Designing a nanobody against an MPN domain-containing protein

The target, an MPN domain-containing protein from the FCB group, has this sequence: MDTVEVDTAAWERIEVHALKDYPEECCGLLIQTAEGDAVVHPCENIQNKLHEQDPETHPRTPKTAYRMDDLQVARVLKETEDAGGRLSVIYHSHIDCDAYFSEEDQNAAQFFGEPAYPGVTYLVVSVVDRKIENRKAFAWSDATSQFEEVPLKLV

The starting nanobody (VHH) has this sequence: QVQLVESGGGLVQAGGSLRLSCAASGSTFFIRGMGWYRQAPGKQRELVAVISRGGRTKYADSVEGRSTISSDNAKNTVYLQLSSLKPEDTAVYYCNAITPLPGGFGGTRDYWGQGTQVTVSS

Backbone model:
């Protein structure tokens, strides 16, 4: 069982982001640079804008869903690739509920039954009553063809 | 930015065959699938075939058994072999490239080529 390691300073940045956005879900990216450094890129959760513009297509608010701005993500990922780094973690928070990887998370993480971002870990952070309650990591399992919880260790 | 360039369209007699090609360039690392759609005059654009980076394929019922999609991932190129062509296959064929979006709600960003005309005469 392969434990996912997350840099402690990166985790602290993610905690701050999740607490700041509460009671809305936060989201973002964790980049591992070519030099081995962990860099957190907080992303704007644009779910509220989508809900306001078209509530029939986007019935959820940012209290129960998240969506990253695709241009922001594309810029971060291109800059990362050009510099020889890699996307290591995609994170988001859950508000007043447990850290789990929902059916919607599974669907968003896959394309055609394959990982949308091969090699990427998903980190879900539970924020309950304005406090970090739990965190869980999920990684692709070839055996089950879905994301499964894996042990997480801060380093 | 992804750019898509289609080729291989043209005029062919019913019963004939054509091979369409589409090459992707630019920021291609995040493409997870490529495919073909078509649009006949007065009709909506419809899926023809799609292939994932892993080689998984899906075909529309209307072309199943008469088409083969394949890819060369090293060249970021997808091919559509059409055979036993019918006048009903006359359409503009569009190459499509698909990048999944990260989020709690599935979605894709789609890129489109300019299209290549396929005309099947009776």

The modelled site includes target helix residues Asp70, Val73, Leu77 and Glu81, strand residue Ile90, and two loop segments, Ala65 to Met68 and Phe111 to Pro118. All three complementarity-determining regions (CDRs) reach it. Numbering is sequential along each chain and follows no antibody scheme.

All structures are computed, and every binding outcome is a prediction from a modelled interface score. Each design mutates the parent sequence, meaning the best nanobody so far.

1. The first mutation, p.Gly106Asp, replaces a CDR3 glycine that only grazes target Arg67 and Ala108. Predicted binding is weaker, and the parent sequence stands. Asp106 packs against and hydrogen-bonds to target His58, while its backbone bonds to Arg67. These gains do not explain the result; lost backbone freedom may outweigh them.

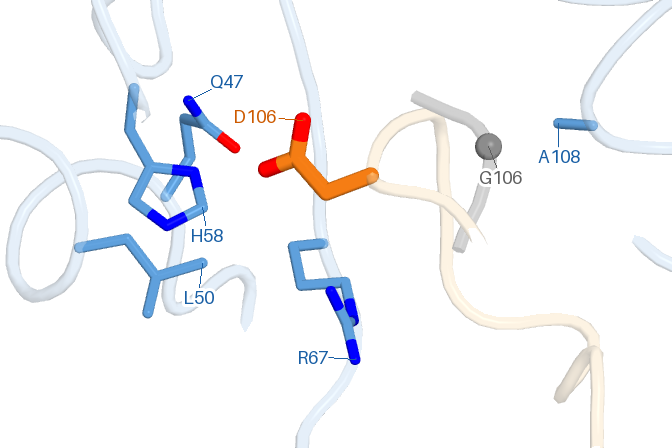
The p.Gly106Asp mutation, with the old side chain gray, the new one orange, and target residues including His58, Arg67 and Ala108 blue. Here and below, any dashes link polar atoms that lie close in one sampled model; some don't hold up in repeat predictions, and the text doesn't count them.

2. In CDR2, p.Val50Ala shortens a side chain that rests against target Phe112. The design is inferior by the score and is set aside. Ala50 makes no lasting contact, and binder Arg56 also stops packing on Phe112. Valine probably supplies the nonpolar bulk needed to cradle this ring.

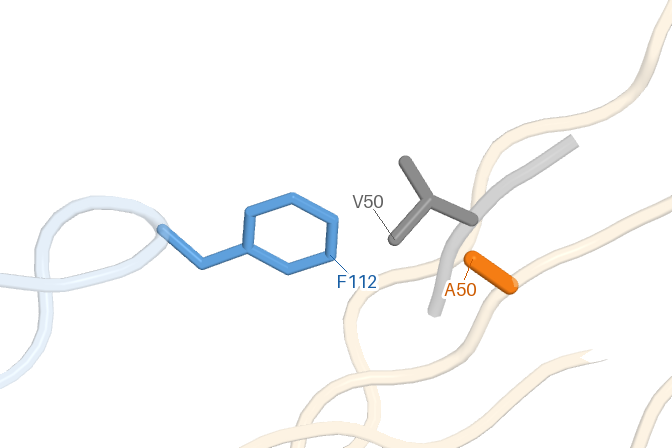
The p.Val50Ala mutation beside target Phe112.

3. The CDR3 mutation p.Phe105Thr removes a ring that merely brushes target Tyr66, Arg67 and Ala108. It is predicted to strengthen binding, and this design becomes the parent sequence. Thr105 hydrogen-bonds to Arg67, so the likely benefit is the exchange of an underused side chain for one that engages its neighbour.

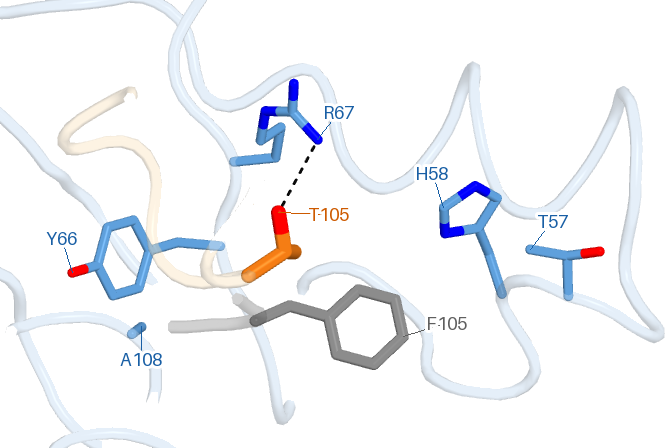
The p.Phe105Thr mutation near target Tyr66, Arg67 and Ala108.

4. With p.Arg56Met, CDR2 gives up an arginine that packs on target Phe112 and Glu114, bonds to the Phe112 backbone and forms a salt bridge with Glu114. By the model, this design is less likely to bind, so it is dropped. Met56 keeps only the Phe112 packing. Methionine can imitate the hydrocarbon stem of arginine but cannot donate side-chain hydrogen bonds, which plausibly accounts for the loss.

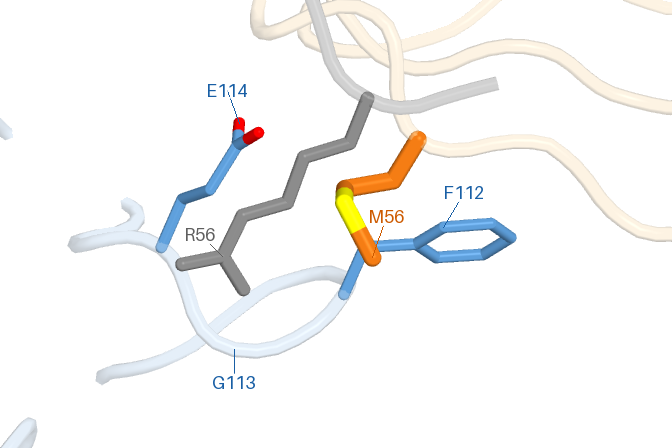
The p.Arg56Met mutation with target Phe112, Gly113 and Glu114.

5. The mutation p.Pro100Thr alters a CDR3 proline that lies against target Phe111 and Ala116 and bonds through its backbone to Tyr117. Predicted binding weakens, leaving the parent sequence in place. Thr100 retains the bond but loses both packing contacts. Amid other shifts, binder Arg32 loses its salt bridge to target Glu114, and Thr105 its bond to Arg67. The proline ring probably both fills space and holds the loop in shape.

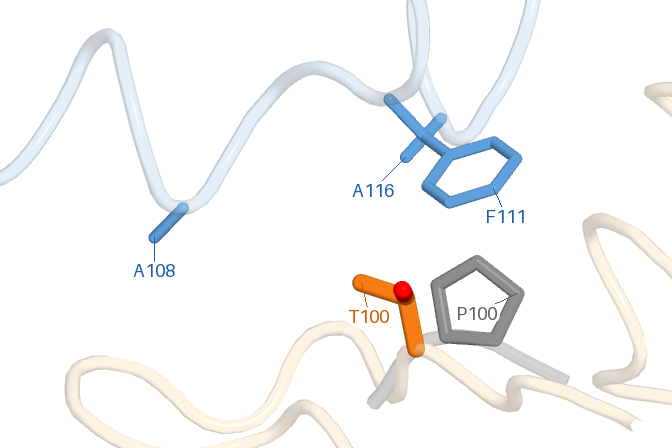
The p.Pro100Thr mutation among target Ala108, Phe111 and Ala116.

6. In CDR2, p.Gly54Ser adds a side chain where the backbone hydrogen-bonds to target Glu114. The design is far inferior by the score and is discarded. Ser54 still bonds to Glu114, but binder Arg32 loses its salt bridge to that residue and its packing on Ala116. These changes seem modest for so large a penalty; the turn may need a backbone conformation that glycine adopts most easily.

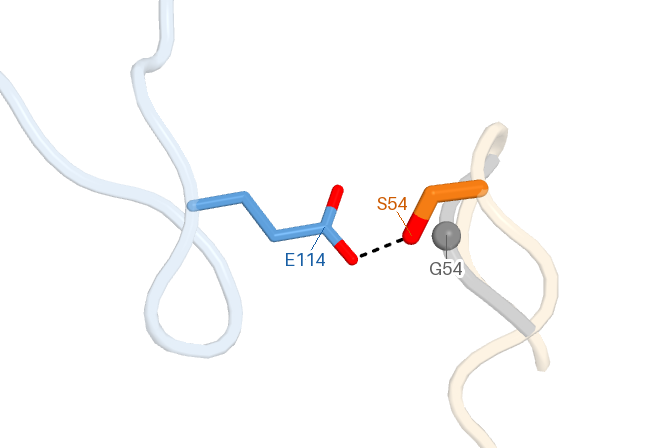
The p.Gly54Ser mutation next to target Glu114.

7. Returning to CDR3, p.Thr105Trp replaces the threonine that bonds to target Arg67. Predicted binding is essentially unchanged, and the parent sequence keeps threonine. Trp105 packs against Arg67, as aromatic rings often do with arginine. Either packing or a hydrogen bond seems to serve here, and the original phenylalanine provided little of either.

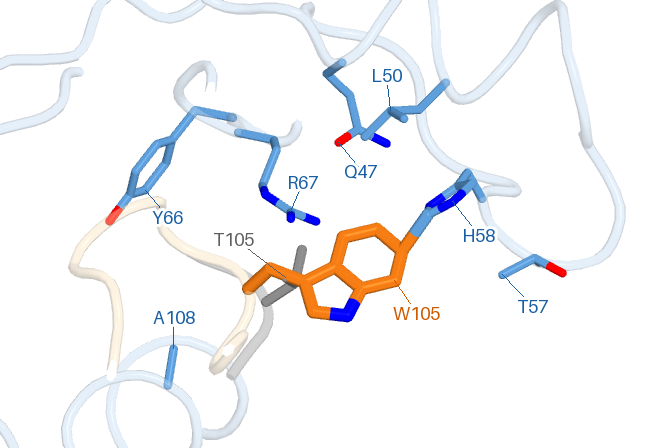
The p.Thr105Trp mutation with target residues including His58, Tyr66 and Arg67.

8. Two CDR3 mutations come together, p.Gly103Leu and p.Arg109Asp. In the parent sequence, Gly103 skims target Tyr66, Arg67 and Met68, while Arg109 lightly touches Asp70, Leu71 and Ala74. The pair is predicted to weaken binding greatly and is not kept. The model finds no reliable bound arrangement, so no new contacts can be assigned. Leucine might distort the loop and aspartate might repel target Asp70, but their effects cannot be separated.

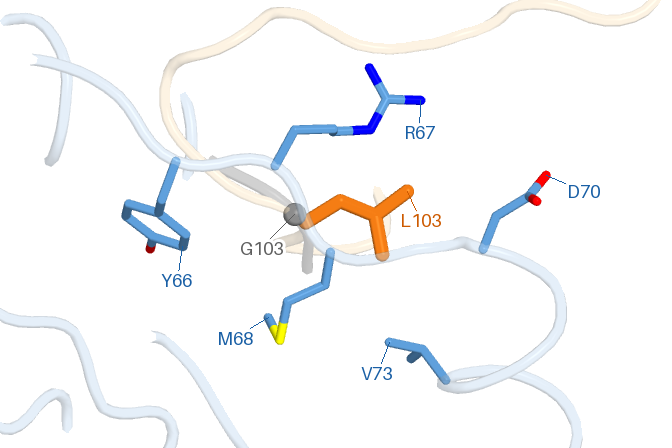
The p.Gly103Leu mutation near target Tyr66, Arg67, Met68 and Asp70.

9. The mutation p.Gly103Glu changes the same glycine, beside target Tyr66 to Met68, on its own. Predicted binding is much weaker, and the glycine stays. Glu103 packs on Arg67 and forms a salt bridge with it, but Thr105 loses its bond there. Binder Pro100 and Pro102 also lose hold of target Phe111 and Ile90, respectively. Despite gains elsewhere, a side chain at 103 appears to unsettle the loop, which could also apply to leucine.

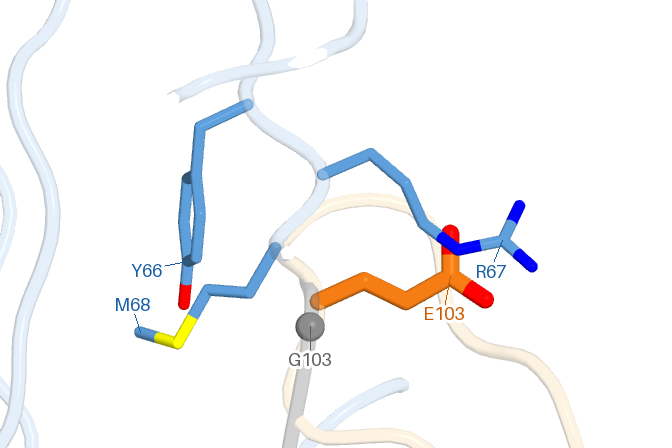
The p.Gly103Glu mutation facing target Tyr66, Arg67 and Met68.

10. Next door, p.Pro102Ile replaces a proline that sits against target Val73, Ile90 and Tyr117. This design is superior by the score and becomes the parent sequence. Ile102 keeps those contacts, packs on Met68 and forms a backbone-to-backbone hydrogen bond with it. Binder Leu101 and Gly106 also engage target Arg67, although Pro100 leaves Phe111. Isoleucine probably fills the hydrophobic patch better, and it has the backbone NH that proline lacks.

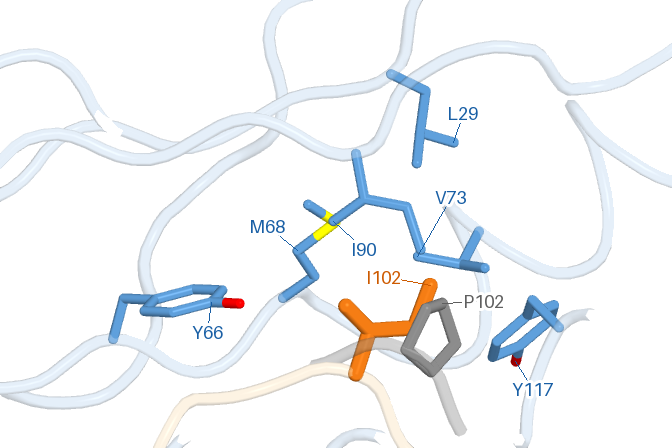
The p.Pro102Ile mutation among target Met68, Val73, Ile90 and Tyr117.

11. The next design combines p.Arg32Ile in CDR1 with p.Ile102Lys. Arg32 packs on target Phe111, Ala116 and Pro118, and Ile102 occupies the patch just described. The model makes this design far less likely to bind, and both mutations are dropped. No dependable placement on the target emerges. Burying a lysine charge among hydrophobic residues would be costly, though the loss of Arg32 may also contribute.

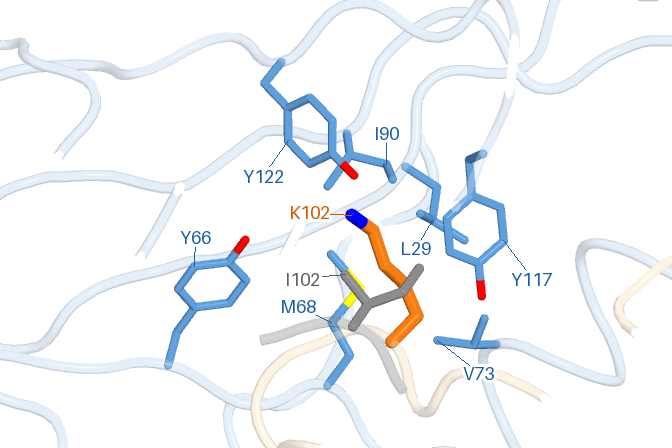
The p.Ile102Lys mutation, with the variant laid onto the earlier design's pose, near target Met68, Val73, Ile90 and Tyr117.

12. Here p.Phe30Leu in CDR1 accompanies p.Thr99Ile in CDR3. Phe30 packs on target Leu77 and Tyr117, whereas Thr99 has no lasting target contact. Predicted binding is stronger, and both mutations enter the parent sequence. Leu30 lies against Ala74 and Leu77, and binder Phe29 gains contacts with Leu77 and Lys78. Ile99 still makes no steady contact. CDR1 may sit better along the helix, or Ile99 may support CDR3 from within; neither mutation can be credited alone.

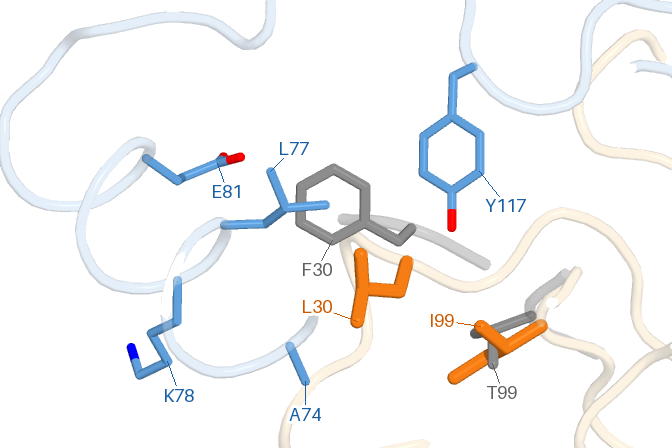
The p.Phe30Leu and p.Thr99Ile mutations, with target residues including Ala74, Leu77, Lys78 and Tyr117.

13. With p.Pro100Gln, CDR3 exchanges the proline that now packs on target Ala116 and bonds to Tyr117. The mutation is predicted to weaken binding and is not carried forward. Gln100 keeps the packing and bonds to the Ala108 backbone, but the Tyr117 bond disappears. Binder Leu30 also shifts from target Leu77 toward Asp70, Val73 and Tyr117. As with threonine, the rearrangement suggests that proline's rigidity helps position the loops.

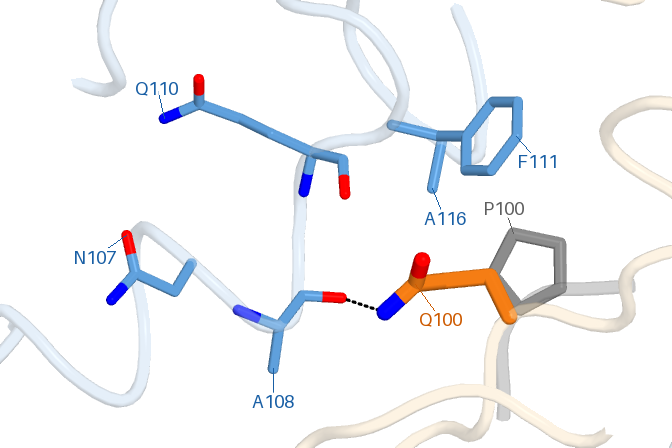
The p.Pro100Gln mutation near target Ala108, Phe111 and Ala116.

14. In CDR1, p.Phe29Leu is paired with p.Arg32Gly. Phe29 covers target Leu77, Lys78 and Glu81, while Arg32 lies on Phe111, Ala116 and Pro118. The design is inferior by the score, so the parent sequence remains. Leu29 no longer reaches Lys78, and Gly32 retains only a glancing contact with Phe111. Reduced packing is the probable cause, though each mutation's share is unknown.

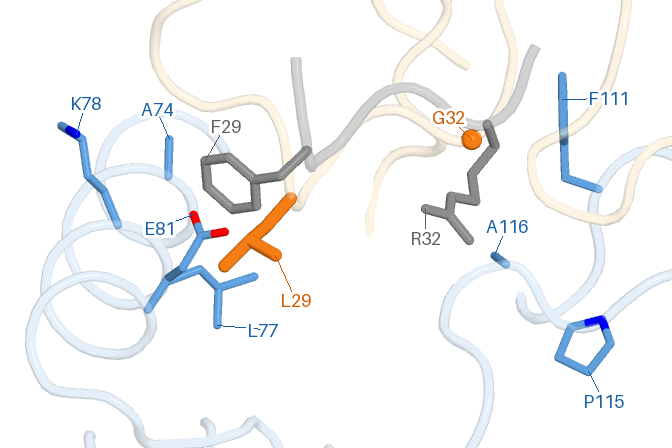
The p.Phe29Leu and p.Arg32Gly mutations, with target residues including Leu77, Lys78, Glu81, Phe111 and Ala116.

15. The mutations p.Gly55Asp and p.Gly104Val replace a CDR2 glycine that grazes target Glu114 and a CDR3 glycine whose backbone bonds to that of Tyr66. The design is about level by the score and is not adopted. Asp55 remains peripheral, while Val104 trades the bond for packing on Arg67. These positions seem more tolerant than 54 and 103, although opposing effects could be cancelling.

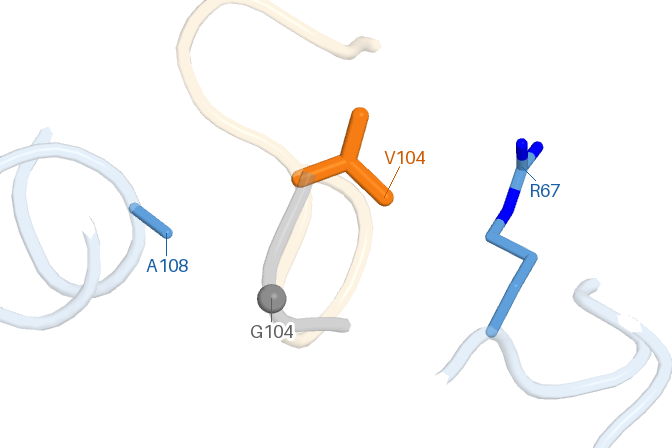
The p.Gly104Val mutation, with the old binder laid onto the new pose, beside target Arg67 and Ala108.

16. This design joins p.Arg56Asn to p.Gly104Ser. Arg56 packs on target Phe112 and Glu114, bonds to the backbone of Phe112 and Gly113, and forms a salt bridge with Glu114; Gly104 bonds to Tyr66. Predicted binding barely changes, and the parent sequence is retained. Asn56 keeps both Phe112 interactions and hydrogen-bonds to Glu114. Ser104 preserves the backbone bond, adds another to the Tyr66 backbone and packs on Ala65. Given the methionine result, hydrogen bonding at 56 may matter more than charge, unless the serine is masking a loss.

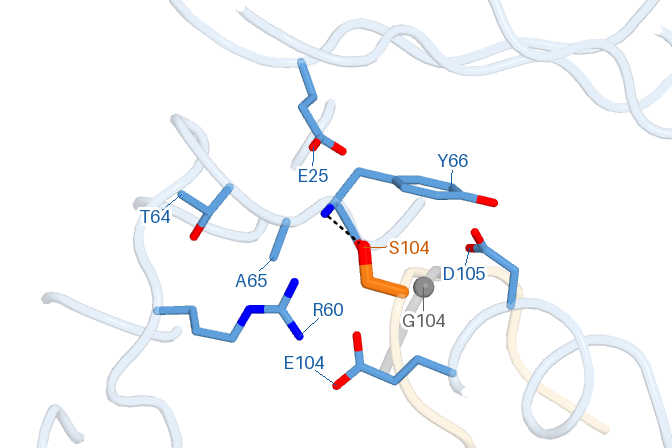
The p.Gly104Ser mutation with target residues including Ala65, Tyr66 and Glu104.

The best design overall is design 12, carrying p.Phe30Leu, p.Thr99Ile, p.Pro102Ile and p.Phe105Thr. Its interface is modelled with confidence, and its predicted binding is far stronger than that of the starting nanobody.

Its sequence is: QVQLVESGGGLVQAGGSLRLSCAASGSTFLIRGMGWYRQAPGKQRELVAVISRGGRTKYADSVEGRSTISSDNAKNTVYLQLSSLKPEDTAVYYCNAIIPLIGGTGGTRDYWGQGTQVTVSS

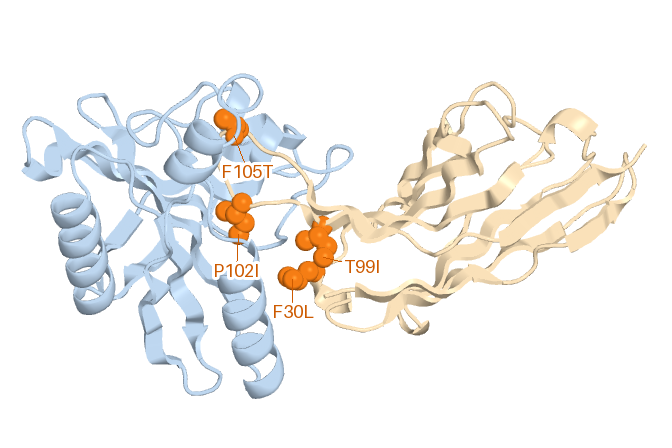
The whole final complex, with the target pale blue, the binder pale orange, and side chains that differ from the start as orange spheres.

For this target, the predictions favor a hydrophobic residue with a free backbone NH at binder position 102, seated against target Met68, Val73, Ile90 and Tyr117. They favor proline at 100 and a side chain at 105 that engages target Arg67. Around target Phe112 and Glu114, they favor valine's bulk at 50 and a hydrogen-bond donor at 56. In CDR1, the preferred arrangement lays Phe29 and Leu30 along the target helix, with Ile99 present in CDR3, and sets Arg32 across target Phe111, Ala116 and Pro118, though these residues were only varied in pairs.

The predictions argue most strongly against replacing binder Gly54 or Gly103, and also against aspartate at 106. A positive charge at 102 and a negative one at 109 are suspect, but neither was tried alone. An added hydrogen bond or salt bridge is a poor bargain in these models when it disturbs the surrounding loop.